The target was a rubredoxin from Sutterellaceae, a member of a family of small proteins that hold an iron atom between four cysteines. Its sequence was: MAQETIDRLLDRLNRERIGAETKMQCKVCWYVYDPKQGCEEFDIAPDTPFYDLPDFFTCPGCGNEKAGFIPLNSDEEPAQ

The binder was an antibody Fv, and the starting design was: VH: QITLKESGPTLVKPTQTLTLTCTFSGFSSDAQGYHDSWIRQPPGKALEWLASIFWKGKTKYNPSLKSRLTVTKDTSKNQVVLTMTNMDPVDTATYYCARSEDLKIGYWGQGTLVTVSS VL: DIQMTQSPSSLSTSVGDRVTITCRASQDISNRLAWYQQKPGKAPKLLIYDASSLQSGVASRFSGSGSGTDFTFTISSLQPEDVATYFCQQALSGVPTFGQGTKLEIK

Folding the sequences together gives this model.
Amino acid sequence: MAQETIDRLLDRLNRERIGAETKMQCKVCWYVYDPKQGCEEFDIAPDTPFYDLPDFFTCPGCGNEKAGFIPLNSDEEPAQ
Amino acid sequence: QITLKESGPTLVKPTQTLTLTCTFSGFSSDAQGYHDSWIRQPPGKALEWLASIFWKGKTKYNPSLKSRLTVTKDTSKNQVVLTMTNMDPVDTATYYCARSEDLKIGYWGQGTLVTVSS
Amino acid sequence: DIQMTQSPSSLSTSVGDRVTITCRASQDISNRLAWYQQKPGKAPKLLIYDASSLQSGVASRFSGSGSGTDFTFTISSLQPEDVATYFCQQALSGVPTFGQGTKLEIK
Repeated sequence: MAQETIDRLLDRLNRERIGAETKMQCKVCWYVYDPKQGCEEFDIAPDTPFYDLPDFFTCPGCGNEKAGFIPLNSDEEPAQ
Repeated sequence: QITLKESGPTLVKPTQTLTLTCTFSGFSSDAQGYHDSWIRQPPGKALEWLASIFWKGKTKYNPSLKSRLTVTKDTSKNQVVLTMTNMDPVDTATYYCARSEDLKIGYWGQGTLVTVSS
Repeated sequence: DIQMTQSPSSLSTSVGDRVTITCRASQDISNRLAWYQQKPGKAPKLLIYDASSLQSGVASRFSGSGSGTDFTFTISSLQPEDVATYFCQQALSGVPTFGQGTKLEIK
């Protein structure tokens, strides 16, 4: 049996933490990325998960880097 | 140790411009990913956010007060300056500067009471 | 703006009692709610962020719960040093807003 590589394991764990519809908030300026809306400034179409955004994506509100976004938790979804 | 201190006048006449300075001590000069805010509290009332300035220099203002507010940053002096024009007695409040990291307002100055009276 | 409404406006109880304060947001704010303690003549002190996460250095008798629009702050066993005004604050929008506060006193 093929054993899962460390890279595939980490990617799966990250996708399990950030769902396709998970909103993400800039930890610096309160801007919220909503996957259902996308982001017009970066030509990101609606229905684009945060984990599919390009690495050069920056906060439209303050310019903070993509890594500086944190998920919005919901009572309707358990933490994973 | 990190500290914030507000300085400026404690008494201002109606129509005058208020200028307050927040001085930051104990912060790294190359810190990133934060923002500094001015927040006021009228006596016995709720806190009200006025303005923020981000580490890269971008600013945001309370929309109801935007025409009266200017915030600037002097990184060489570790200072953030608030200017508020056309002061009125309803603007009497304690004015705080604060620093936010990770969506938490974890650092507050001691506050300075500004009284607007003829 | 997202309005924050606290209840009660004041509360008087005994040392050792459980204290409960509520905060209601005018719209869904997810878990982006913070609780502050403010003593007379002092700046607010952050106690709880993200509705239920305890800030470093804060006593474990303080706790928070809720999400969406309804939030609760609890002191499990009131201590004399807990006499203060407590505020909630929403941290979802670019215009942070605060509750009007709850003044807590000891009988």

Residues were numbered sequentially along each chain, not by an antibody scheme. The site on the target comprised two cysteine-bearing loops, K27 to C29 and C59 to N64, the strand residues Q25, W30 to V32, I70 and P71, and nearby loop residues including K23, L72 and N73. All structures and binding outcomes described here were computed rather than measured. Each mutant was made from, and compared with, the best design up to that point, termed the reference.

With heavy-chain G33E and light-chain R32F applied, predicted binding was reduced. The arginine had hydrogen-bonded to target Q25 and the P71 backbone while resting against I70 and L72, whereas the glycine had only grazed V28. Phenylalanine cannot form those hydrogen bonds, but the mutant could not be placed reliably on the target, so the cause remained uncertain.

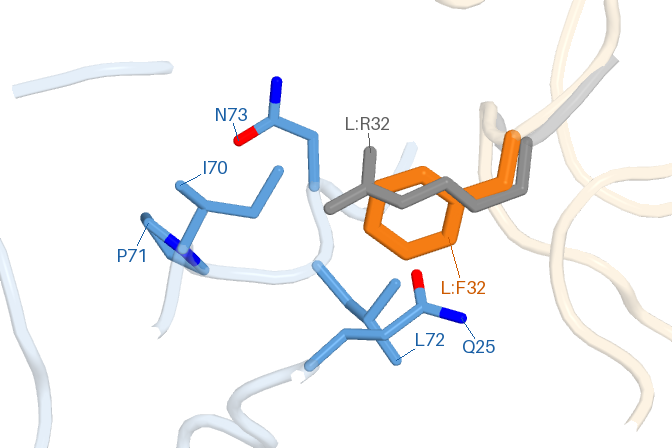
Light-chain R32F, overlaid on the earlier design's pose near target Q25, P71 and L72, with the old side chain gray, the new one orange and target residues blue. In every panel, a dashed line is a polar contact in that particular model; a bond that most other predictions lack is treated as absent in the text.

For light-chain S30Y, predicted binding improved relative to the reference. The serine's hydrogen bond to the target N73 backbone gave way to packing of the tyrosine against L72. Covering that leucine with a ring was probably worth more than the small polar contact. This mutant became the reference.

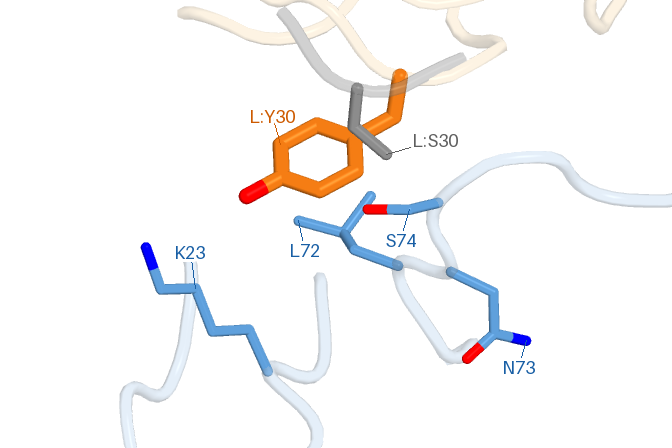
Light-chain S30Y beside target K23, L72 and N73.

The mutant combining light-chain L92Y and G94M was predicted to be affinity-enhancing. The tyrosine kept the leucine's backbone hydrogen bond to target Q25 and its contact with L72, adding a hydrogen bond to K23 and packing against V32. The methionine lay across target C29, W30 and Y31, where glycine had scarcely reached W30. Either could have helped by covering more surface, and both were carried forward.

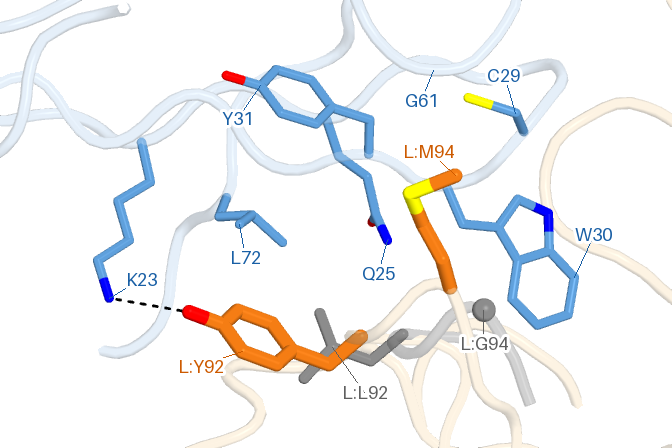
Light-chain L92Y and G94M with target K23, Q25, C29, W30, Y31 and L72.

When heavy-chain Y34K was applied, binding was expected to stay about the same. Both side chains only brushed target V28, which suggested a peripheral position. Heavy-chain F54 lost its contact with that valine at no evident cost, and the reference was retained.

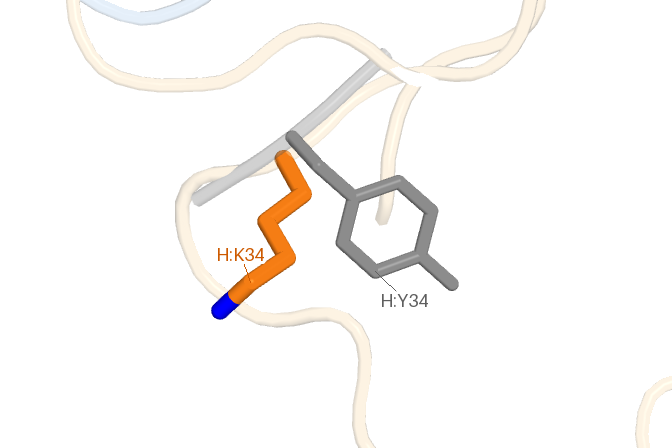
Heavy-chain Y34K, with no target residue near enough to draw.

With heavy-chain S100W and light-chain Y30W introduced, modelled binding was reduced. The light-chain tryptophan met target K23 and L72 as the tyrosine had. The heavy-chain tryptophan settled against target W30, which serine had hardly reached, but heavy-chain I105 and light-chain A91 lost their contacts with it. Heavy-chain K58 also lost a hydrogen bond to the target G61 backbone. Crowding around target W30 was a plausible explanation.

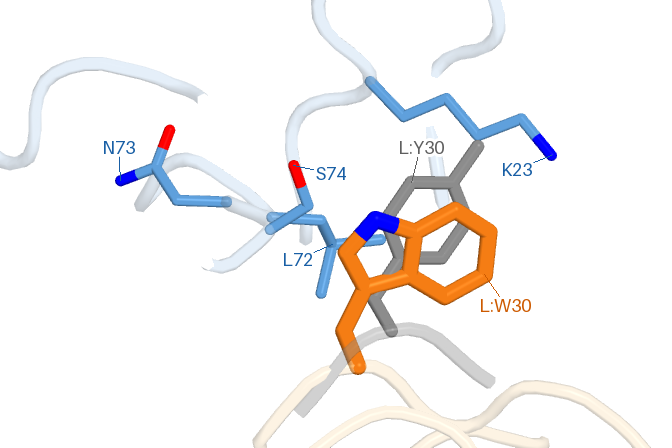
Light-chain Y30W near target K23, L72 and N73.

For light-chain R32K, predicted binding deteriorated sharply. Lysine preserved the positive charge and the packing against target Q25 and L72, but not the hydrogen bonds to Q25 and the P71 backbone. The bond from heavy-chain K58 to target G61 was again absent. Charge alone therefore seemed insufficient, and the site probably needed the reach and multiple hydrogen-bond donors of arginine's guanidinium group.

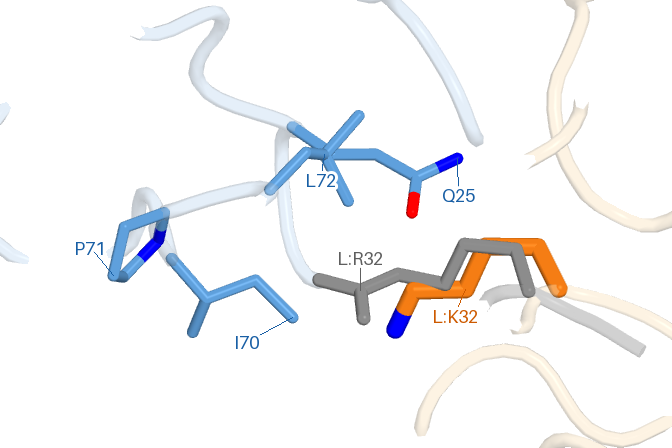
Light-chain R32K with target Q25, I70, P71 and L72.

The mutant carrying heavy-chain H35Y and L103K was predicted to be strongly affinity-reducing. The histidine had hydrogen-bonded to the target V28 backbone and touched W30. The leucine had lain against target Q25, K27 and W30, with a main-chain hydrogen bond to K27. No dependable bound structure emerged, so a clash from the larger ring, or repulsion between the new lysine and target K27, remained conjecture.

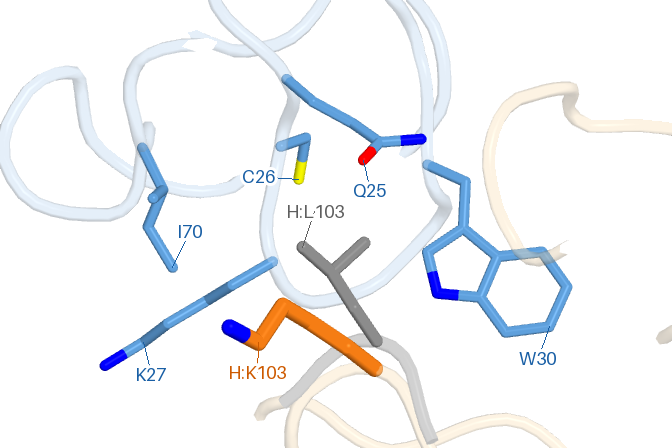
Heavy-chain L103K among target Q25, K27, W30 and I70.

When heavy-chain F54W and light-chain R32S were applied, binding was expected to weaken greatly. The tryptophan stayed on target C29 and C62 but left V28. The serine still hydrogen-bonded to target Q25, yet lost the packing against Q25 and L72 and the bond to P71. Removal of the arginine was the likelier cause, given the lysine result, although the tryptophan may have contributed.

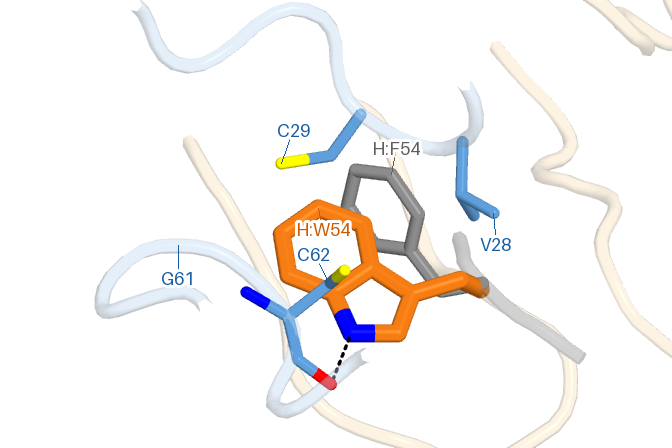
Heavy-chain F54W beside target V28, C29 and C62.

With light-chain Y30Q and M94S applied, predicted binding was reduced. The glutamine kept target L72 and exchanged K23 for S74, while the serine made only glancing contact where methionine had covered C29, W30 and Y31. Both mutations replaced a largely nonpolar side chain with a smaller polar one, and their effects could not be separated.

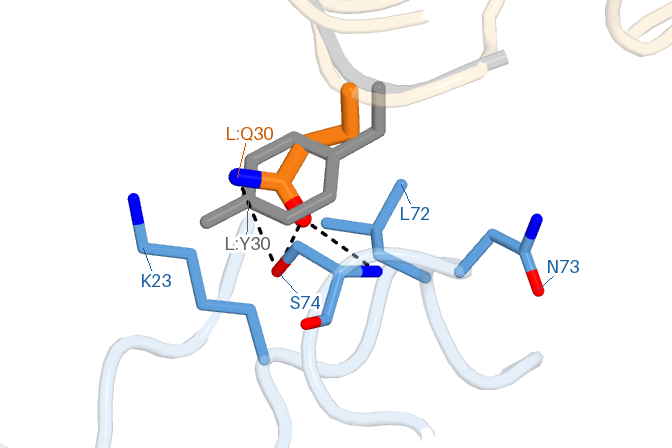
Light-chain Y30Q near target K23, L72 and S74.

For light-chain N31K with A91T, computed binding remained essentially unchanged. The lysine formed a salt bridge with target D75, where asparagine had made no lasting contact. The threonine, like alanine, touched target W30 and hydrogen-bonded to Q25 through its own backbone. The salt bridge may have been too exposed to water to add much, and the mutant was not adopted.

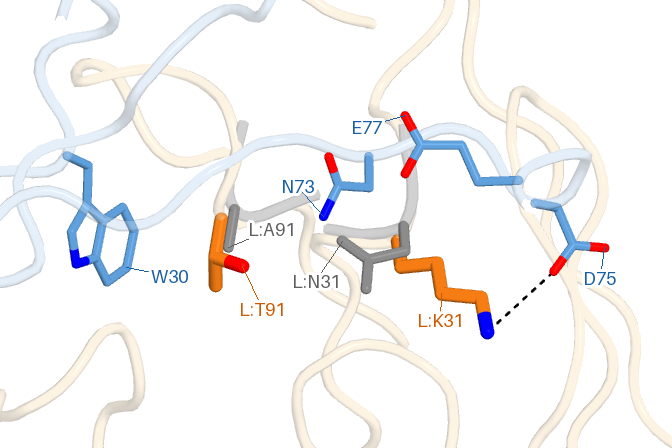
Light-chain A91T and N31K with target W30, N73, D75 and E77.

The mutant pairing light-chain A91T with P96I was classed as affinity-enhancing in the prediction. Both positions kept their contacts, including packing against target W30. Heavy-chain H35 gained contact with target V28 and C29, and heavy-chain K56 bonded to the target G63 backbone, although heavy-chain F54 and K58 and light-chain R32 gave up some contact. Since A91T had brought no gain in the preceding pair, a better fit of isoleucine against the tryptophan was a reasonable inference, but P96I was not tested alone. Both mutations entered the reference.

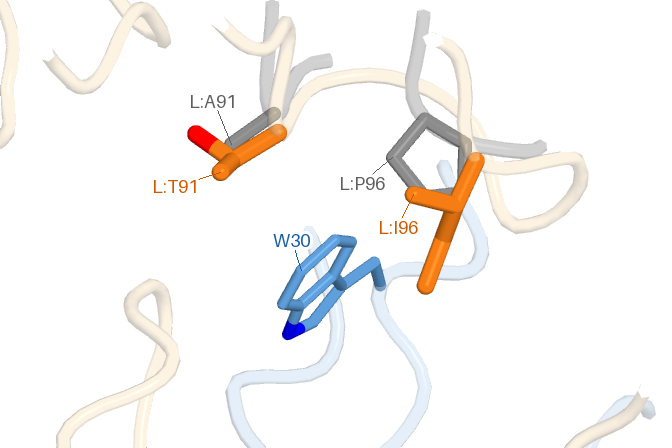
Light-chain A91T and P96I beside target W30.

When heavy-chain S29L and F54Y were applied, binding was expected to change little. Heavy-chain position 29 did not engage the target in either form, and tyrosine covered target C29 and C62 just as phenylalanine had. The added hydroxyl seemed tolerated but unhelpful, and the reference stood.

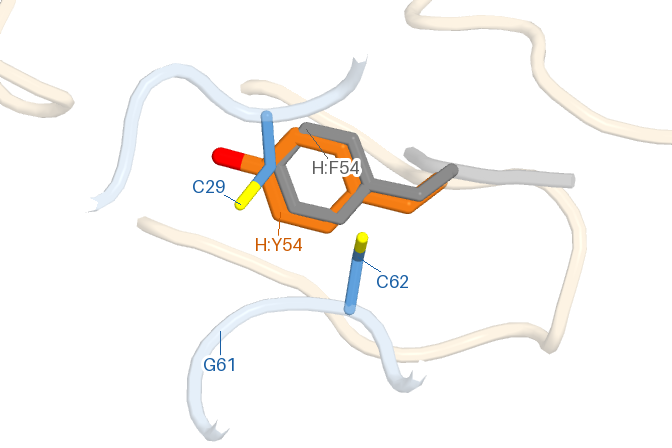
Heavy-chain F54Y with target C29, G61 and C62.

With heavy-chain L103R and light-chain Q89D introduced, modelled binding was reduced. The arginine retained the leucine's contacts with target K27 and I70 but lost Q25 and W30, and the aspartate lost the glutamine's marginal contact with W30. Both placed a charge near that tryptophan, where a nonpolar environment was probably preferable.

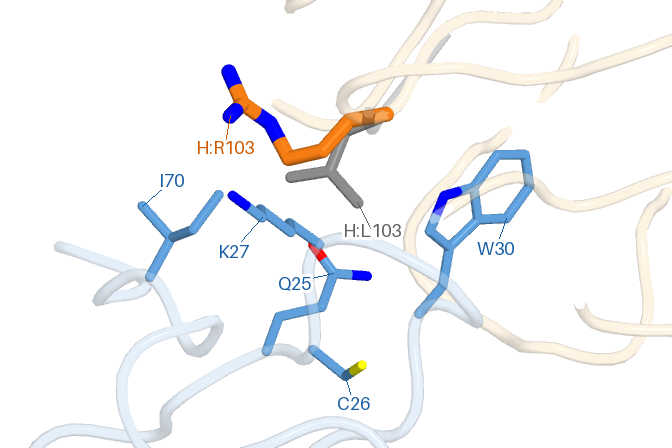
Heavy-chain L103R among target Q25, K27, W30 and I70.

For heavy-chain Y34M, predicted binding stayed level with the reference, which was kept. Methionine only skimmed target V28, like tyrosine and lysine before it, supporting the view that this side chain contributed little.

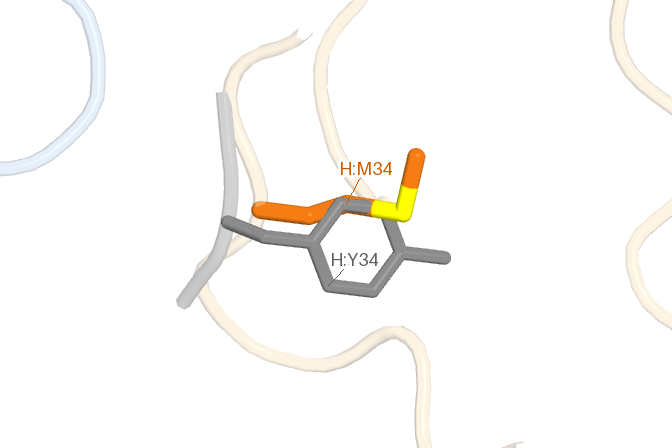
Heavy-chain Y34M, with no target residue within drawing distance.

The light-chain T91V mutant was predicted to be affinity-neutral and was not retained. Valine, similar in shape to threonine, preserved the packing against target W30. The hydrogen bond to target Q25 came from the binder's backbone, which probably explained why the hydroxyl was dispensable.

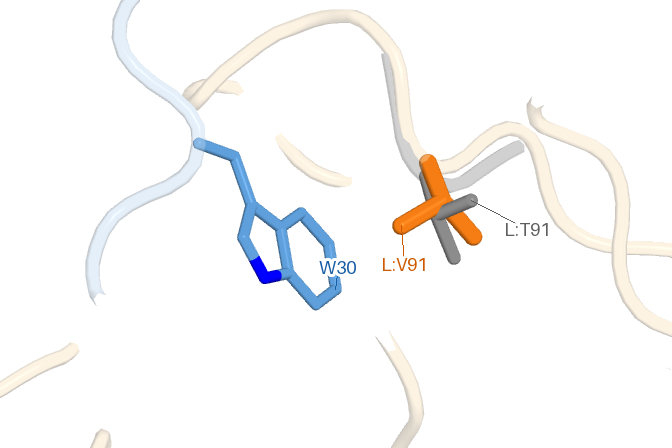
Light-chain T91V next to target W30.

When light-chain N31K and M94G were applied, binding was expected to remain much as before. The lysine merely approached target D75 and E76, and glycine gave up the methionine's packing against C29, Y31 and G61. Other contacts may have compensated, as heavy-chain F54 and W55 reached target V28 and heavy-chain D102 formed a salt bridge with target K27. The methionine thus appeared inessential in this background, although it stayed in the reference.

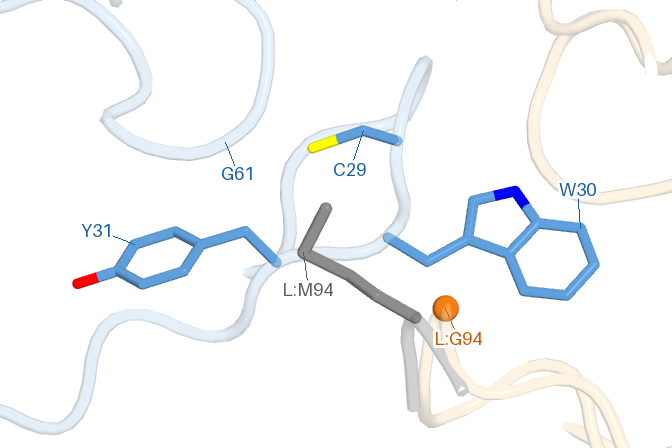
Light-chain M94G near target C29, W30, Y31 and G61.

With light-chain Y30W applied alone, predicted binding was maintained. Tryptophan covered target K23 and L72, though no longer N73, so either aromatic residue seemed adequate, and tyrosine was kept. This pointed to heavy-chain S100W as the liability in the earlier pairing, with the caveat that the reference had since changed.

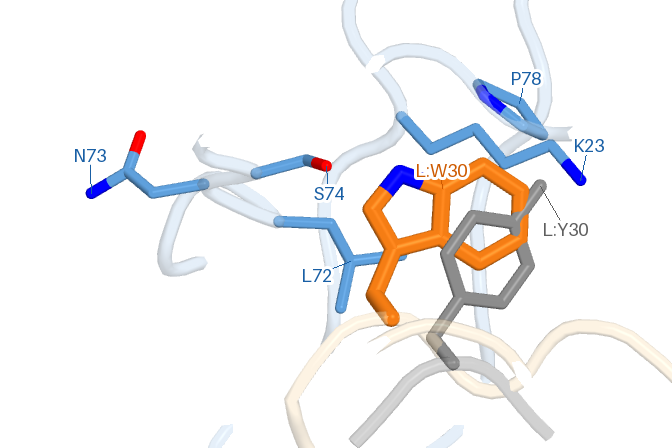
Light-chain Y30W with target K23, L72, N73 and P78.

For heavy-chain H35I with K56V, computed binding deteriorated severely. The isoleucine still touched target V28 and C29, but lost W30 and the hydrogen bond to the V28 backbone. The valine rested on target C62 and could not replace the lysine's bond to the G63 backbone. New light-chain hydrogen bonds elsewhere did not make up the difference. The cysteine loops probably required polar partners for their backbones, although neither mutation was isolated.

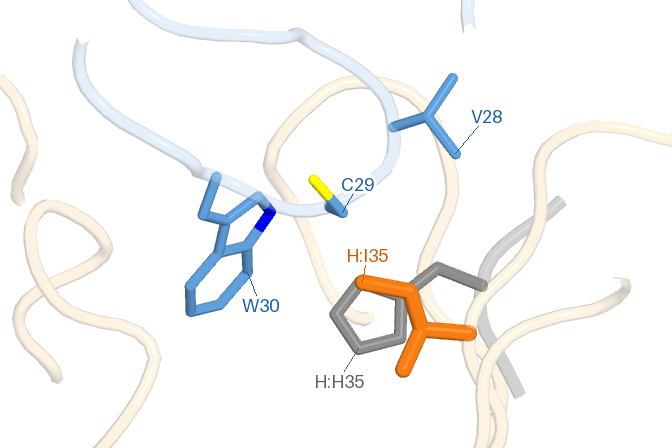
Heavy-chain H35I beside target V28, C29 and W30.

The best design overall carried light-chain S30Y, A91T, L92Y, G94M and P96I, with the heavy chain unaltered. It was predicted to bind far better than the starting design, through a confidently modelled interface. Its sequence was: VH: QITLKESGPTLVKPTQTLTLTCTFSGFSSDAQGYHDSWIRQPPGKALEWLASIFWKGKTKYNPSLKSRLTVTKDTSKNQVVLTMTNMDPVDTATYYCARSEDLKIGYWGQGTLVTVSS VL: DIQMTQSPSSLSTSVGDRVTITCRASQDIYNRLAWYQQKPGKAPKLLIYDASSLQSGVASRFSGSGSGTDFTFTISSLQPEDVATYFCQQTYSMVITFGQGTKLEIK

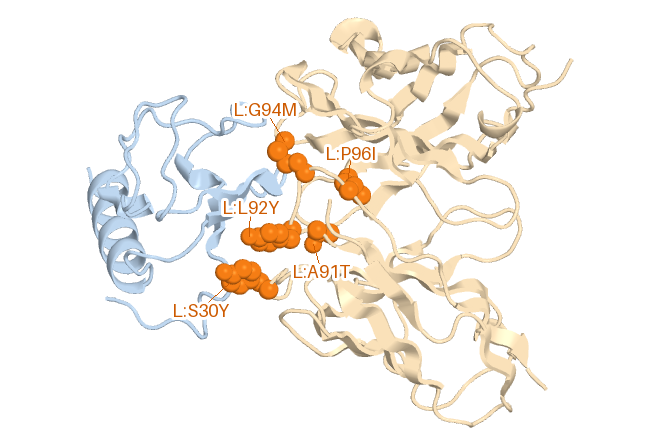
The whole final complex, with the target pale blue, the binder pale orange and side chains that differ from the start as orange spheres.

Taken together, the predictions favored a binder that surrounded target W30 with moderately sized, mostly nonpolar side chains: heavy-chain L103 and I105, light-chain I96, and threonine or valine at light-chain position 91. They also favored aromatic residues at light-chain positions 30 and 92 over target K23 and L72. The clearest single requirement was arginine at light-chain position 32, facing target Q25. At the cysteine loops, the preferred arrangement had heavy-chain H35, K56 and K58 hydrogen-bonding to the target backbone, with phenylalanine or tyrosine at heavy-chain position 54 over target C29 and C62.

Heavy-chain positions 29 and 34 and light-chain position 31 appeared permissive, and methionine at light-chain position 94 seemed optional in the final background. The predictions argued against replacing the light-chain arginine, even with lysine. On the less direct evidence of paired mutations, they also disfavored adding charge or great bulk around target W30, and exchanging the hydrogen-bonding residues at the cysteine loops for nonpolar ones.